# Mutating a nanobody against a bacterial YqcC-like protein

A methionine on one of the target's helices reaches into the side of the nanobody, where framework and loop residues gather around it. The target is a bacterial YqcC-like domain-containing protein. Every structure and effect described here is a prediction, with no binding measurement behind it.

Target sequence: MNPTEQPQDGEIAGNPYDELRALLARLEATMKAADLWRMDTPSPQAFMSVEPFCVDRMDMGQWLRFVFIARLQALCDARAPFPAKCEVAPAIEAWLKDARPERRVAMTEVIREIDTLITTH

Starting nanobody: EVKLVESGGGLVQPGGSLRLSCAASGRIDSITVLGWYRQTPGKQRDLVAGIFSDGSAFYGDSVKGRFTISRDNTKNTVYLQMNSLKPEDTAVYYCAAVQNDAFTGEAYRYWGQGTQVTVSS

Computed backbone of the complex, before any changes:
């Protein structure tokens, strides 16, 4: 992570929250194109899960839409600090290991860009 | 880490009311859901109610319409207003907090020590 040569964001152009919003919009579009955009909200009780990715109470598509994207949009809206690490792409790649390669690549690519933006900022 | 301390339990007649409090301390900014569970002897803890950081709430079926969960963010306290109490509501009530890390998929749950509620004539 070498952000020291990139201080131009003090002028708001290309700031990390705008980059993240763009990546989240791309993730949504990618999920829709891949038929992974779930319309069914998990039960509210599912959010009490302590299993990784809430795997006992929702599927990964629900987790991506109703936990991951929702939390990152809230982070952008509040301009909250980025956490030190984001590592979701490996789980998505494993989730889609038997999917068509183009679907798996498209999904992991956009999520890897989100992981990288958050982790290196 | 998060510490949870319950209060407000006691003995009440059927039809009566009680208000439980749960004071949270520690890293509470990272809590995604605060809630209440209850446990009768020989049974597992059942979800009673939960509340998200944005104030939206959800309830177990047996308490809908009778119990109201709320939170006071300035005091880091969550409340459970219990009205129209029935003998079946007799239980130890536990405050719970879920800390969900949307950036790694990890989640943790913290418990208070519990407060007894007894509904008896």
């Amino acid at each position: 992570m070498n952000p020291t040569e990139q201080p131009q964001d003090g002028e708001i152009a290309g700031n990390p929250y705008d980059e993240l919003r763009a990546l989240l919009a791309r993730l949504e579009a990618t999920m829709k194109a891949a038929d992974l955009w779930r319309m069914d909200t998990p039960s509210p009780q599912a959010f009490m899960s302590v299993e990784p990715f809430c795997v006992d109470r929702m599927d990964m598509g629900q987790w991506l839409r109703f936990v991951f994207i929702a939390r990152l949009q809230a982070l952008c809206d509040a301009r909250a600090p980025f956490p030190a690490k984001c590592e979701v792409a490996p789980a998505i790649e494993a989730w889609l290991k038997d999917a068509r390669p183009e679907r798996r690549v498209a999904m992991t690519e956009v999520i890897r860009e989100i992981d990288t933006l958050i982790t290196t900022h | 880490e998060v510490k949870l301390v319950e209060s407000g339990g006691g003995l009440v007649q059927p039809g009566g009311s009680l208000r439980l409090s749960c004071a949270a301390s520690g890293r509470i900014d990272s809590i995604t859901v605060l809630g209440w569970y209850r446990q009768t002897p020989g049974k597992q803890r059942d979800l009673v109610a939960g509340i998200f950081s944005d104030g939206s709430a959800f309830y177990g079926d047996s308490v809908k319409g009778r119990f109201t969960i709320s939170r006071d963010n300035t005091k880091n306290t969550v409340y459970l207003q219990m009205n129209s109490l029935k003998p079946e509501d007799t239980a130890v009530y536990y405050c719970a907090a879920v800390q969900n890390d949307a950036f790694t998929g990890e989640a943790y749950r913290y418990w208070g020590q519990g407060t007894q509620v007894t509904v008896s004539s």

Numbering runs sequentially along each chain and follows no antibody scheme. The methionine is target M48, surrounded by binder V33, Y37, F58 and V98. The binder's CDR3 loop runs past target V50 and F53 and sets its F103 into a largely hydrophobic pocket. Each round mutates the template, meaning the best design so far.

## Round 1: F58->Y

The predicted effect of F58->Y in CDR2 is strongly negative. The phenylalanine lies against target P44, Q45 and M48, whereas the tyrosine variant cannot be docked with confidence. Only a hydroxyl is added, so the ring tip may lack room or a hydrogen-bond partner. The starting design remains the template.

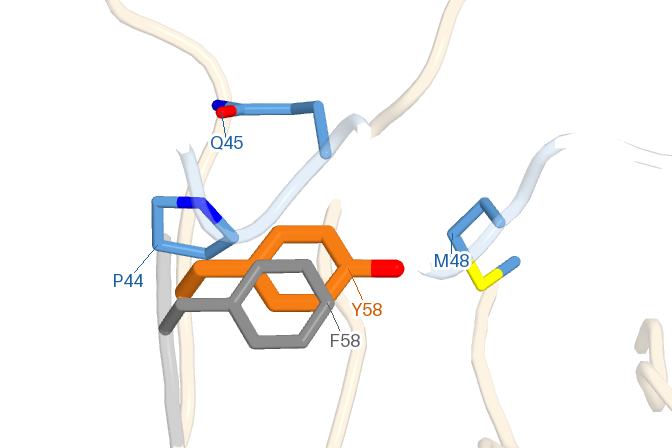
Binder F58->Y, with the old side chain gray, the new one orange, and target P44, Q45 and M48 blue. Only one of the repeated predictions is pictured each time, with dashes for its possible hydrogen bonds; the text counts only contacts that most of the models share.

## Round 2: F58->Q, F103->Y, G105->L

Combining F58->Q with F103->Y and G105->L in CDR3 has a negative predicted effect. In the template, F103 sits among target R71, L72, L75, P83, C86 and I118, and the backbones of binder F103 and G105 hydrogen-bond to those of target E87 and F53, respectively. The variant has no reliable pose, and the blame cannot be apportioned.

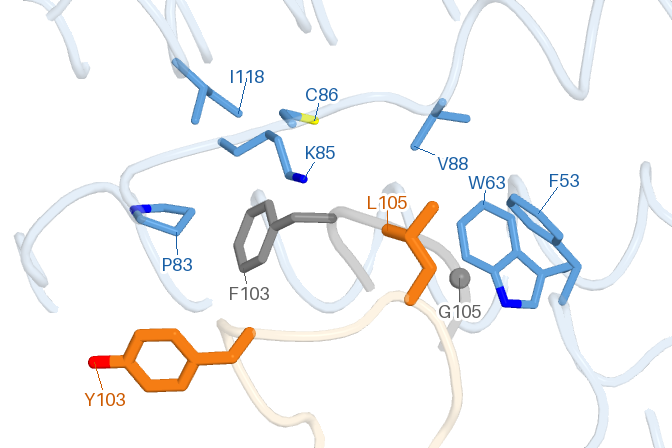
F103->Y and G105->L laid onto the earlier pose, near target F53, W63, P83 and C86.

## Round 3: T32->L, Y59->F, F103->H

T32->L in CDR1, Y59->F in CDR2 and F103->H come out strongly negative in the prediction. T32 only grazes target R71, as Y59 does target Q45. That makes a polar imidazole in the hydrophobic pocket the natural suspect, though there is no dependable pose to check.

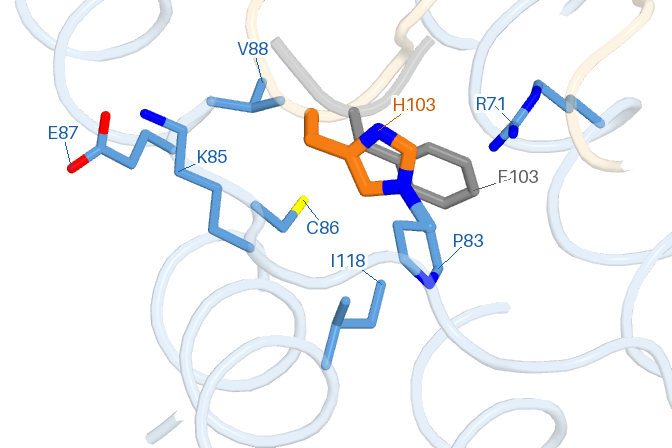
F103->H with target R71, P83, C86 and I118.

## Round 4: V33->S

For V33->S in CDR1, the predicted effect is large and negative. Valine gives target M48 a nonpolar surface to rest on. Serine is smaller and polar, so it probably leaves the methionine poorly covered, and the binder's placement becomes uncertain.

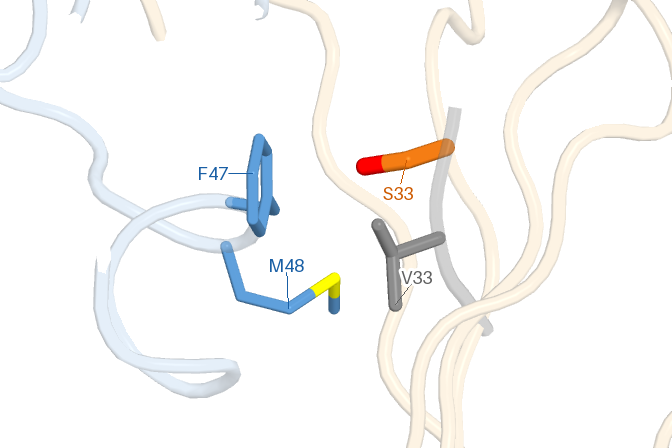
V33->S beside target F47 and M48.

## Round 5: F103->I, Y108->M, R109->Y

The CDR3 mutations F103->I, Y108->M and R109->Y have a sharply negative predicted effect. Y108 merely brushes target V50, but R109 leans on V50 and hydrogen-bonds to the backbone of target M48. Losing the arginine and the pocket ring together could explain why no convincing complex emerges.

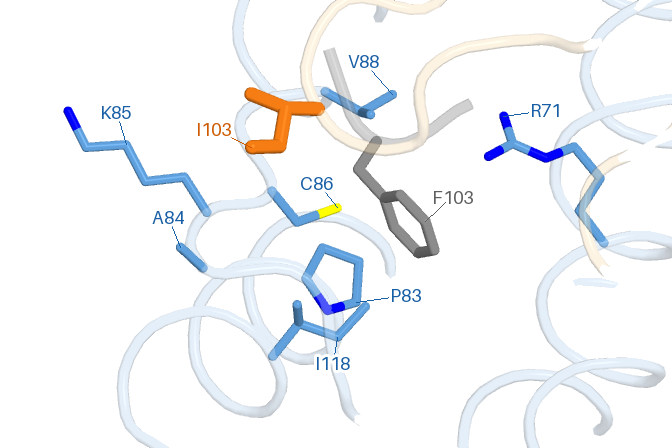
F103->I with target R71, P83, C86 and I118.

## Round 6: A102->D, F103->W, R109->N

With A102->D, F103->W and R109->N, the predicted effect is again strongly negative. A102 rests against target R71, where an aspartate could in principle form a salt bridge, but the variant gives no trustworthy pose. Tryptophan may crowd the pocket, and asparagine may be too short to replace the arginine.

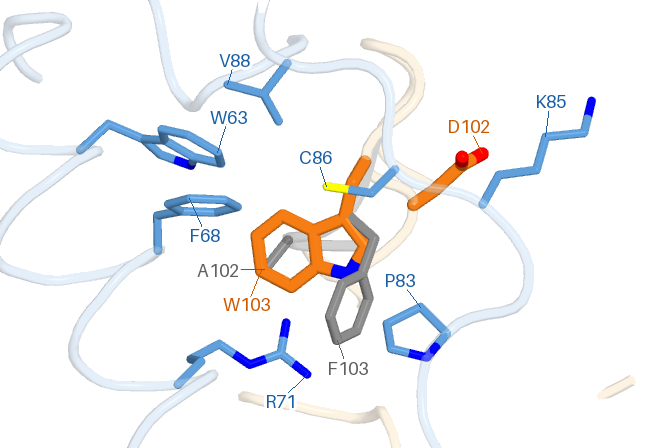
F103->W and A102->D near target W63, F68, R71 and C86.

## Round 7: F103->I

On its own, F103->I has a negative predicted effect. Isoleucine keeps target C86 and picks up W63 and F68, but gives up R71, L72, L75, P83, I118 and the backbone bond to E87. Binder F58 also loses target Q45. Hydrophobicity alone seems insufficient here, and the reach of a flat ring probably matters.

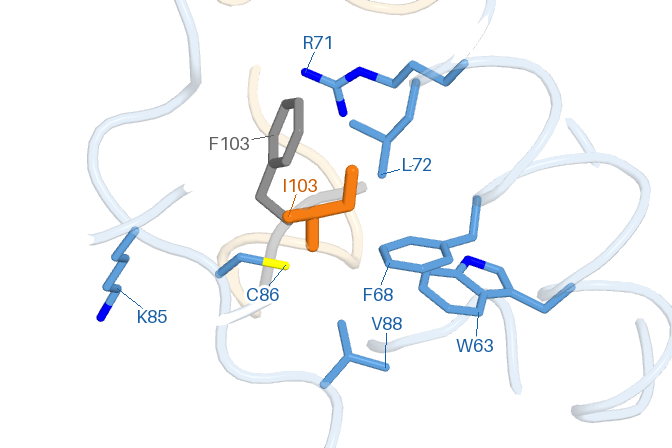
F103->I among target W63, F68, L72 and C86.

## Round 8: A102->V, F103->Y, Y108->K

The predicted effect of A102->V, F103->Y and Y108->K is about neutral, and the template stays. V102 touches target V67 as well as R71. Y103 retains target L72, P83, C86 and the E87 bond while losing R71, L75 and I118. K108 skims target V50 as the tyrosine did, and binder F58 loses target Q45. The pocket appears to tolerate tyrosine in this company, although the other mutations could be masking a cost.

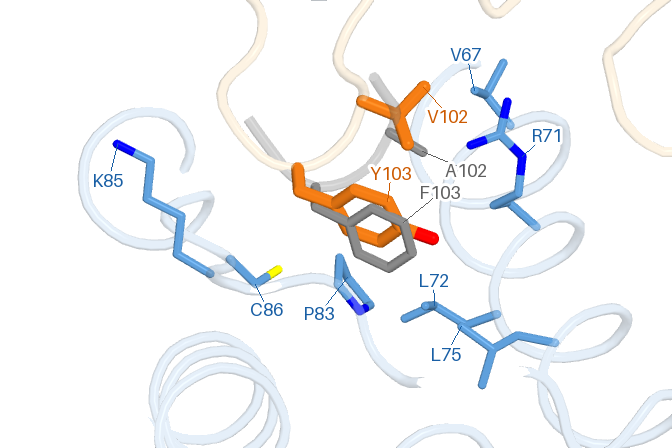
F103->Y and A102->V with target V67, R71, L72, P83 and C86.

## Round 9: F58->I, G105->D, R109->K

A strongly negative predicted effect follows from F58->I, G105->D and R109->K. They replace the ring over target P44, Q45 and M48, the glycine paired with target F53, and the arginine bonded to the M48 backbone. Without a credible pose, any of them could be responsible.

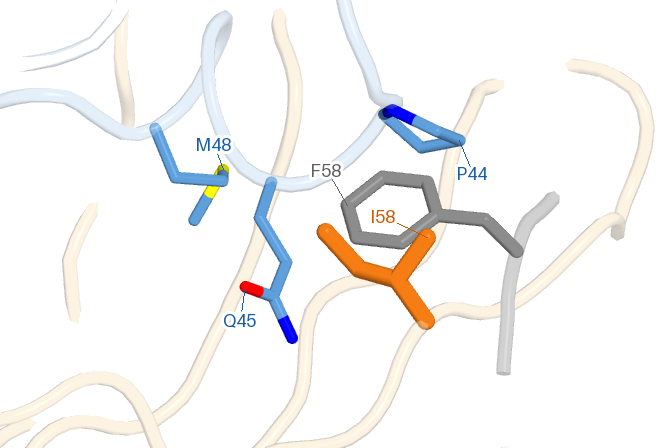
F58->I beside target P44, Q45 and M48.

## Round 10: V98->L

V98->L, at the base of CDR3, has a large negative predicted effect. Valine contacts target M48, and with leucine the binder no longer settles into a definite position. Both are nonpolar, so shape is the likely problem: the space beside the methionine may not take a longer side chain.

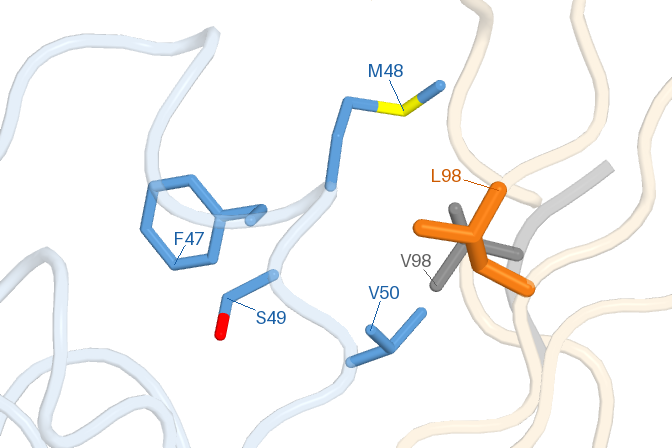
V98->L with target F47, M48, S49 and V50.

## Round 11: G105->V

The prediction for G105->V is negative. Glycine pairs backbone to backbone with target F53, while the valine variant has no secure placement. A side chain may obstruct that close approach or disfavor the loop conformation it needs.

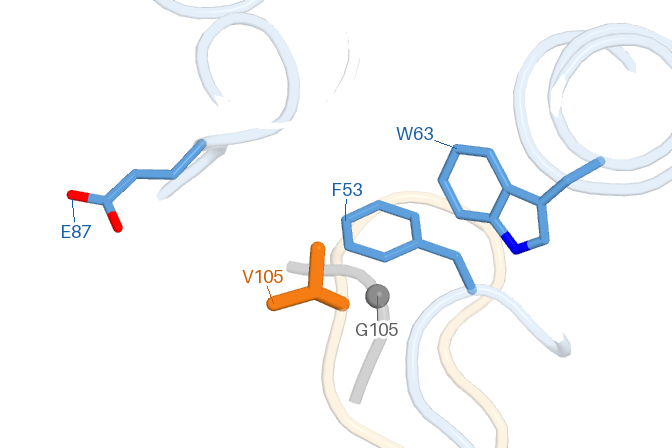
G105->V laid onto the earlier pose, near target F53, W63 and E87.

## Round 12: V33->W, Y59->T, A107->F

Together, V33->W, Y59->T and A107->F give a strongly negative predicted effect. V33 and A107 are small residues lying against target M48 and V50, respectively, while Y59 is peripheral. Large rings plausibly hold the surfaces apart, but the modelled complex is too uncertain to show it.

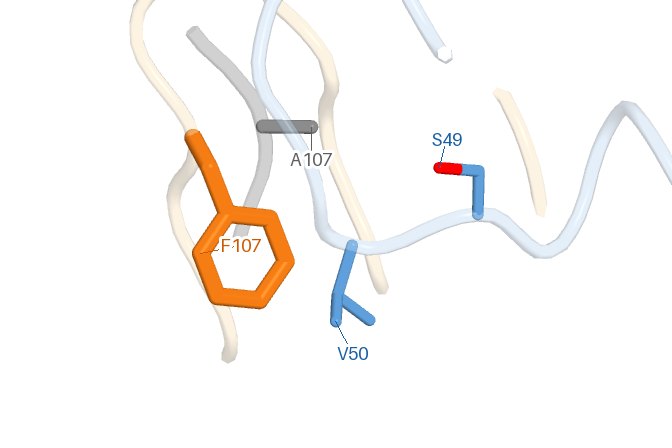
A107->F next to target S49 and V50.

## Round 13: G105->L

Taken alone, G105->L is negative in its predicted effect. As with valine, no reliable pose replaces the one in which glycine bonds to target F53. The agreement suggests that this position has little tolerance for bulk.

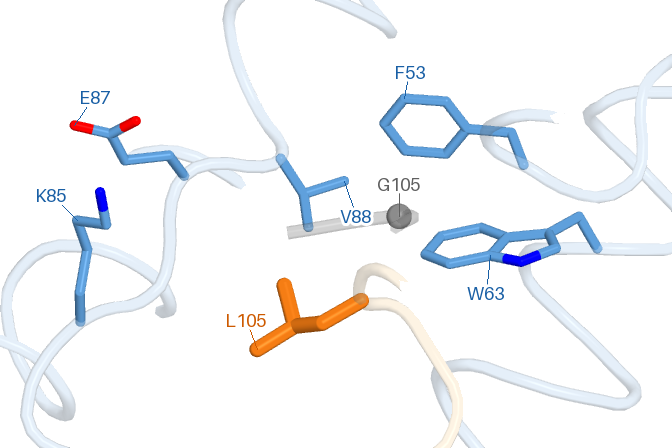
G105->L laid onto the earlier pose, near target F53, W63, E87 and V88.

## Round 14: Q99->H, N100->H, Y108->E

Q99->H, N100->H and Y108->E in CDR3 have a strongly positive predicted effect, and this variant becomes the template. Where N100 only brushed target C54, V67 and R71, H100 lies against target F47 and hydrogen-bonds to its backbone. Position 99 has no persistent contact before or after, and E108 drops the faint touch on target V50. Elsewhere, binder D29 gains a salt bridge to target R71, and binder L47 loses target Q45.

H100 is the most tempting explanation, since an imidazole offers both a flat face and a hydrogen-bond donor. No variant isolates it, however, so the credit belongs to the set.

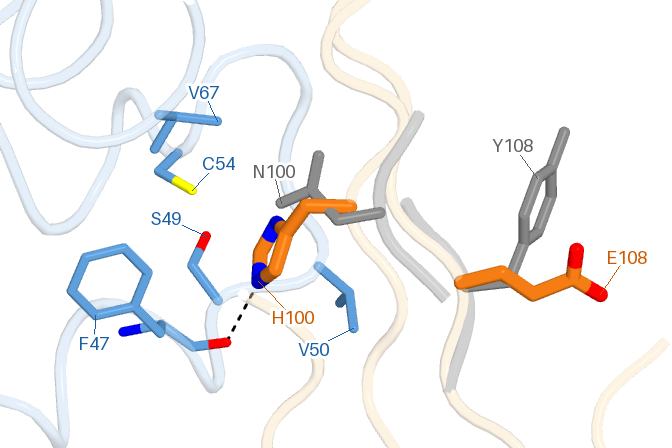
N100->H and Y108->E with target F47, V50, C54 and V67.

## Round 15: F58->W, F103->K, A107->K

On the new template, the predicted effect of F58->W, F103->K and A107->K is strongly negative. Lysines replace nonpolar residues facing the pocket and target V50, and the ring beside target M48 grows. Burying charge is a likely cost, though the variant cannot be placed well enough to confirm this.

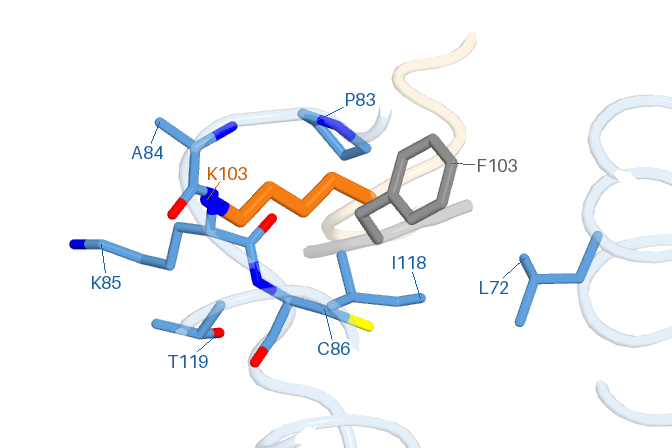
F103->K laid onto the earlier pose, among target L72, P83, C86 and I118.

## Round 16: V98->L, G105->I, R109->I

V98->L, G105->I and R109->I produce a large negative predicted effect. L98 still meets target M48, and I109 meets target V50, but the hydrogen bonds to the target's M48 and F53 backbones are gone, with I105 only skimming target V50 and P52.

The binder shifts: its L47 gains target P44 and Q45, its F58 trades target Q45 for F47, its V33 leaves target F47, and its D29 loses the salt bridge. The new packing apparently does not make up for what is lost.

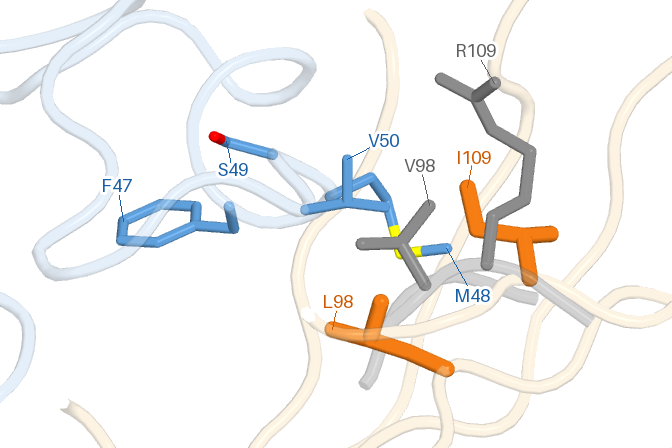
V98->L and R109->I with target F47, M48, S49 and V50.

## Round 17: I28->T

For I28->T in CDR1, the predicted effect is positive, and the mutation is carried forward. Neither residue makes a lasting contact with the target. Binder L47 gains target M48, while the D29 salt bridge disappears and H100 keeps its hydrogen bond to target F47 but no longer packs against it. These contacts do not explain the improvement.

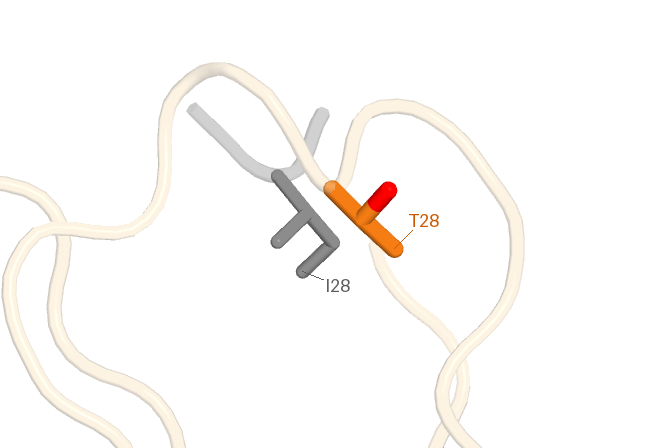
I28->T, with the old binder laid onto the new pose and no target residue close enough to draw.

## The resulting design

The best design overall is that of round 17, carrying I28->T, Q99->H, N100->H and Y108->E. It is predicted to be far better than the start, and its interface is modelled with confidence.

Final sequence: EVKLVESGGGLVQPGGSLRLSCAASGRTDSITVLGWYRQTPGKQRDLVAGIFSDGSAFYGDSVKGRFTISRDNTKNTVYLQMNSLKPEDTAVYYCAAVHHDAFTGEAERYWGQGTQVTVSS

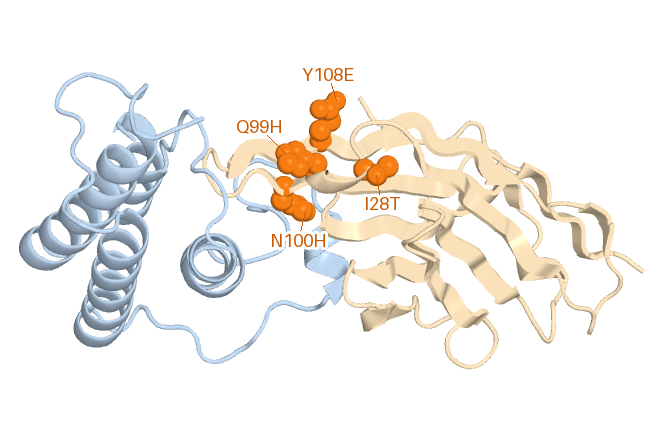
The whole final complex, with the target pale blue, the binder pale orange and the side chains that differ from the start as orange spheres.

## What this target wants from a binder

The predictions favor a close-fitting, largely nonpolar surround for target M48, built from binder V33, Y37, L47, F58 and V98. Valine is preferred at 33 and 98 and phenylalanine at 58, where even V33->S, V98->L and F58->Y each carry a large predicted cost.

In CDR3, they favor phenylalanine at 103 for the pocket lined by target L72, L75, P83, C86 and I118, with tyrosine tolerated in one combination, and glycine at 105 against the backbone of target F53. A small residue at 107 and arginine at 109 look worth keeping, although these were only changed alongside other mutations.

The predicted gains leave that core intact. They come from histidine at 100, which bonds to the backbone of target F47, taken together with H99 and E108, and from threonine at 28 outside the contact surface. The predictions argue against extra bulk or polarity around the methionine, branched side chains at 103 or 105 and, less certainly, charge in the pocket.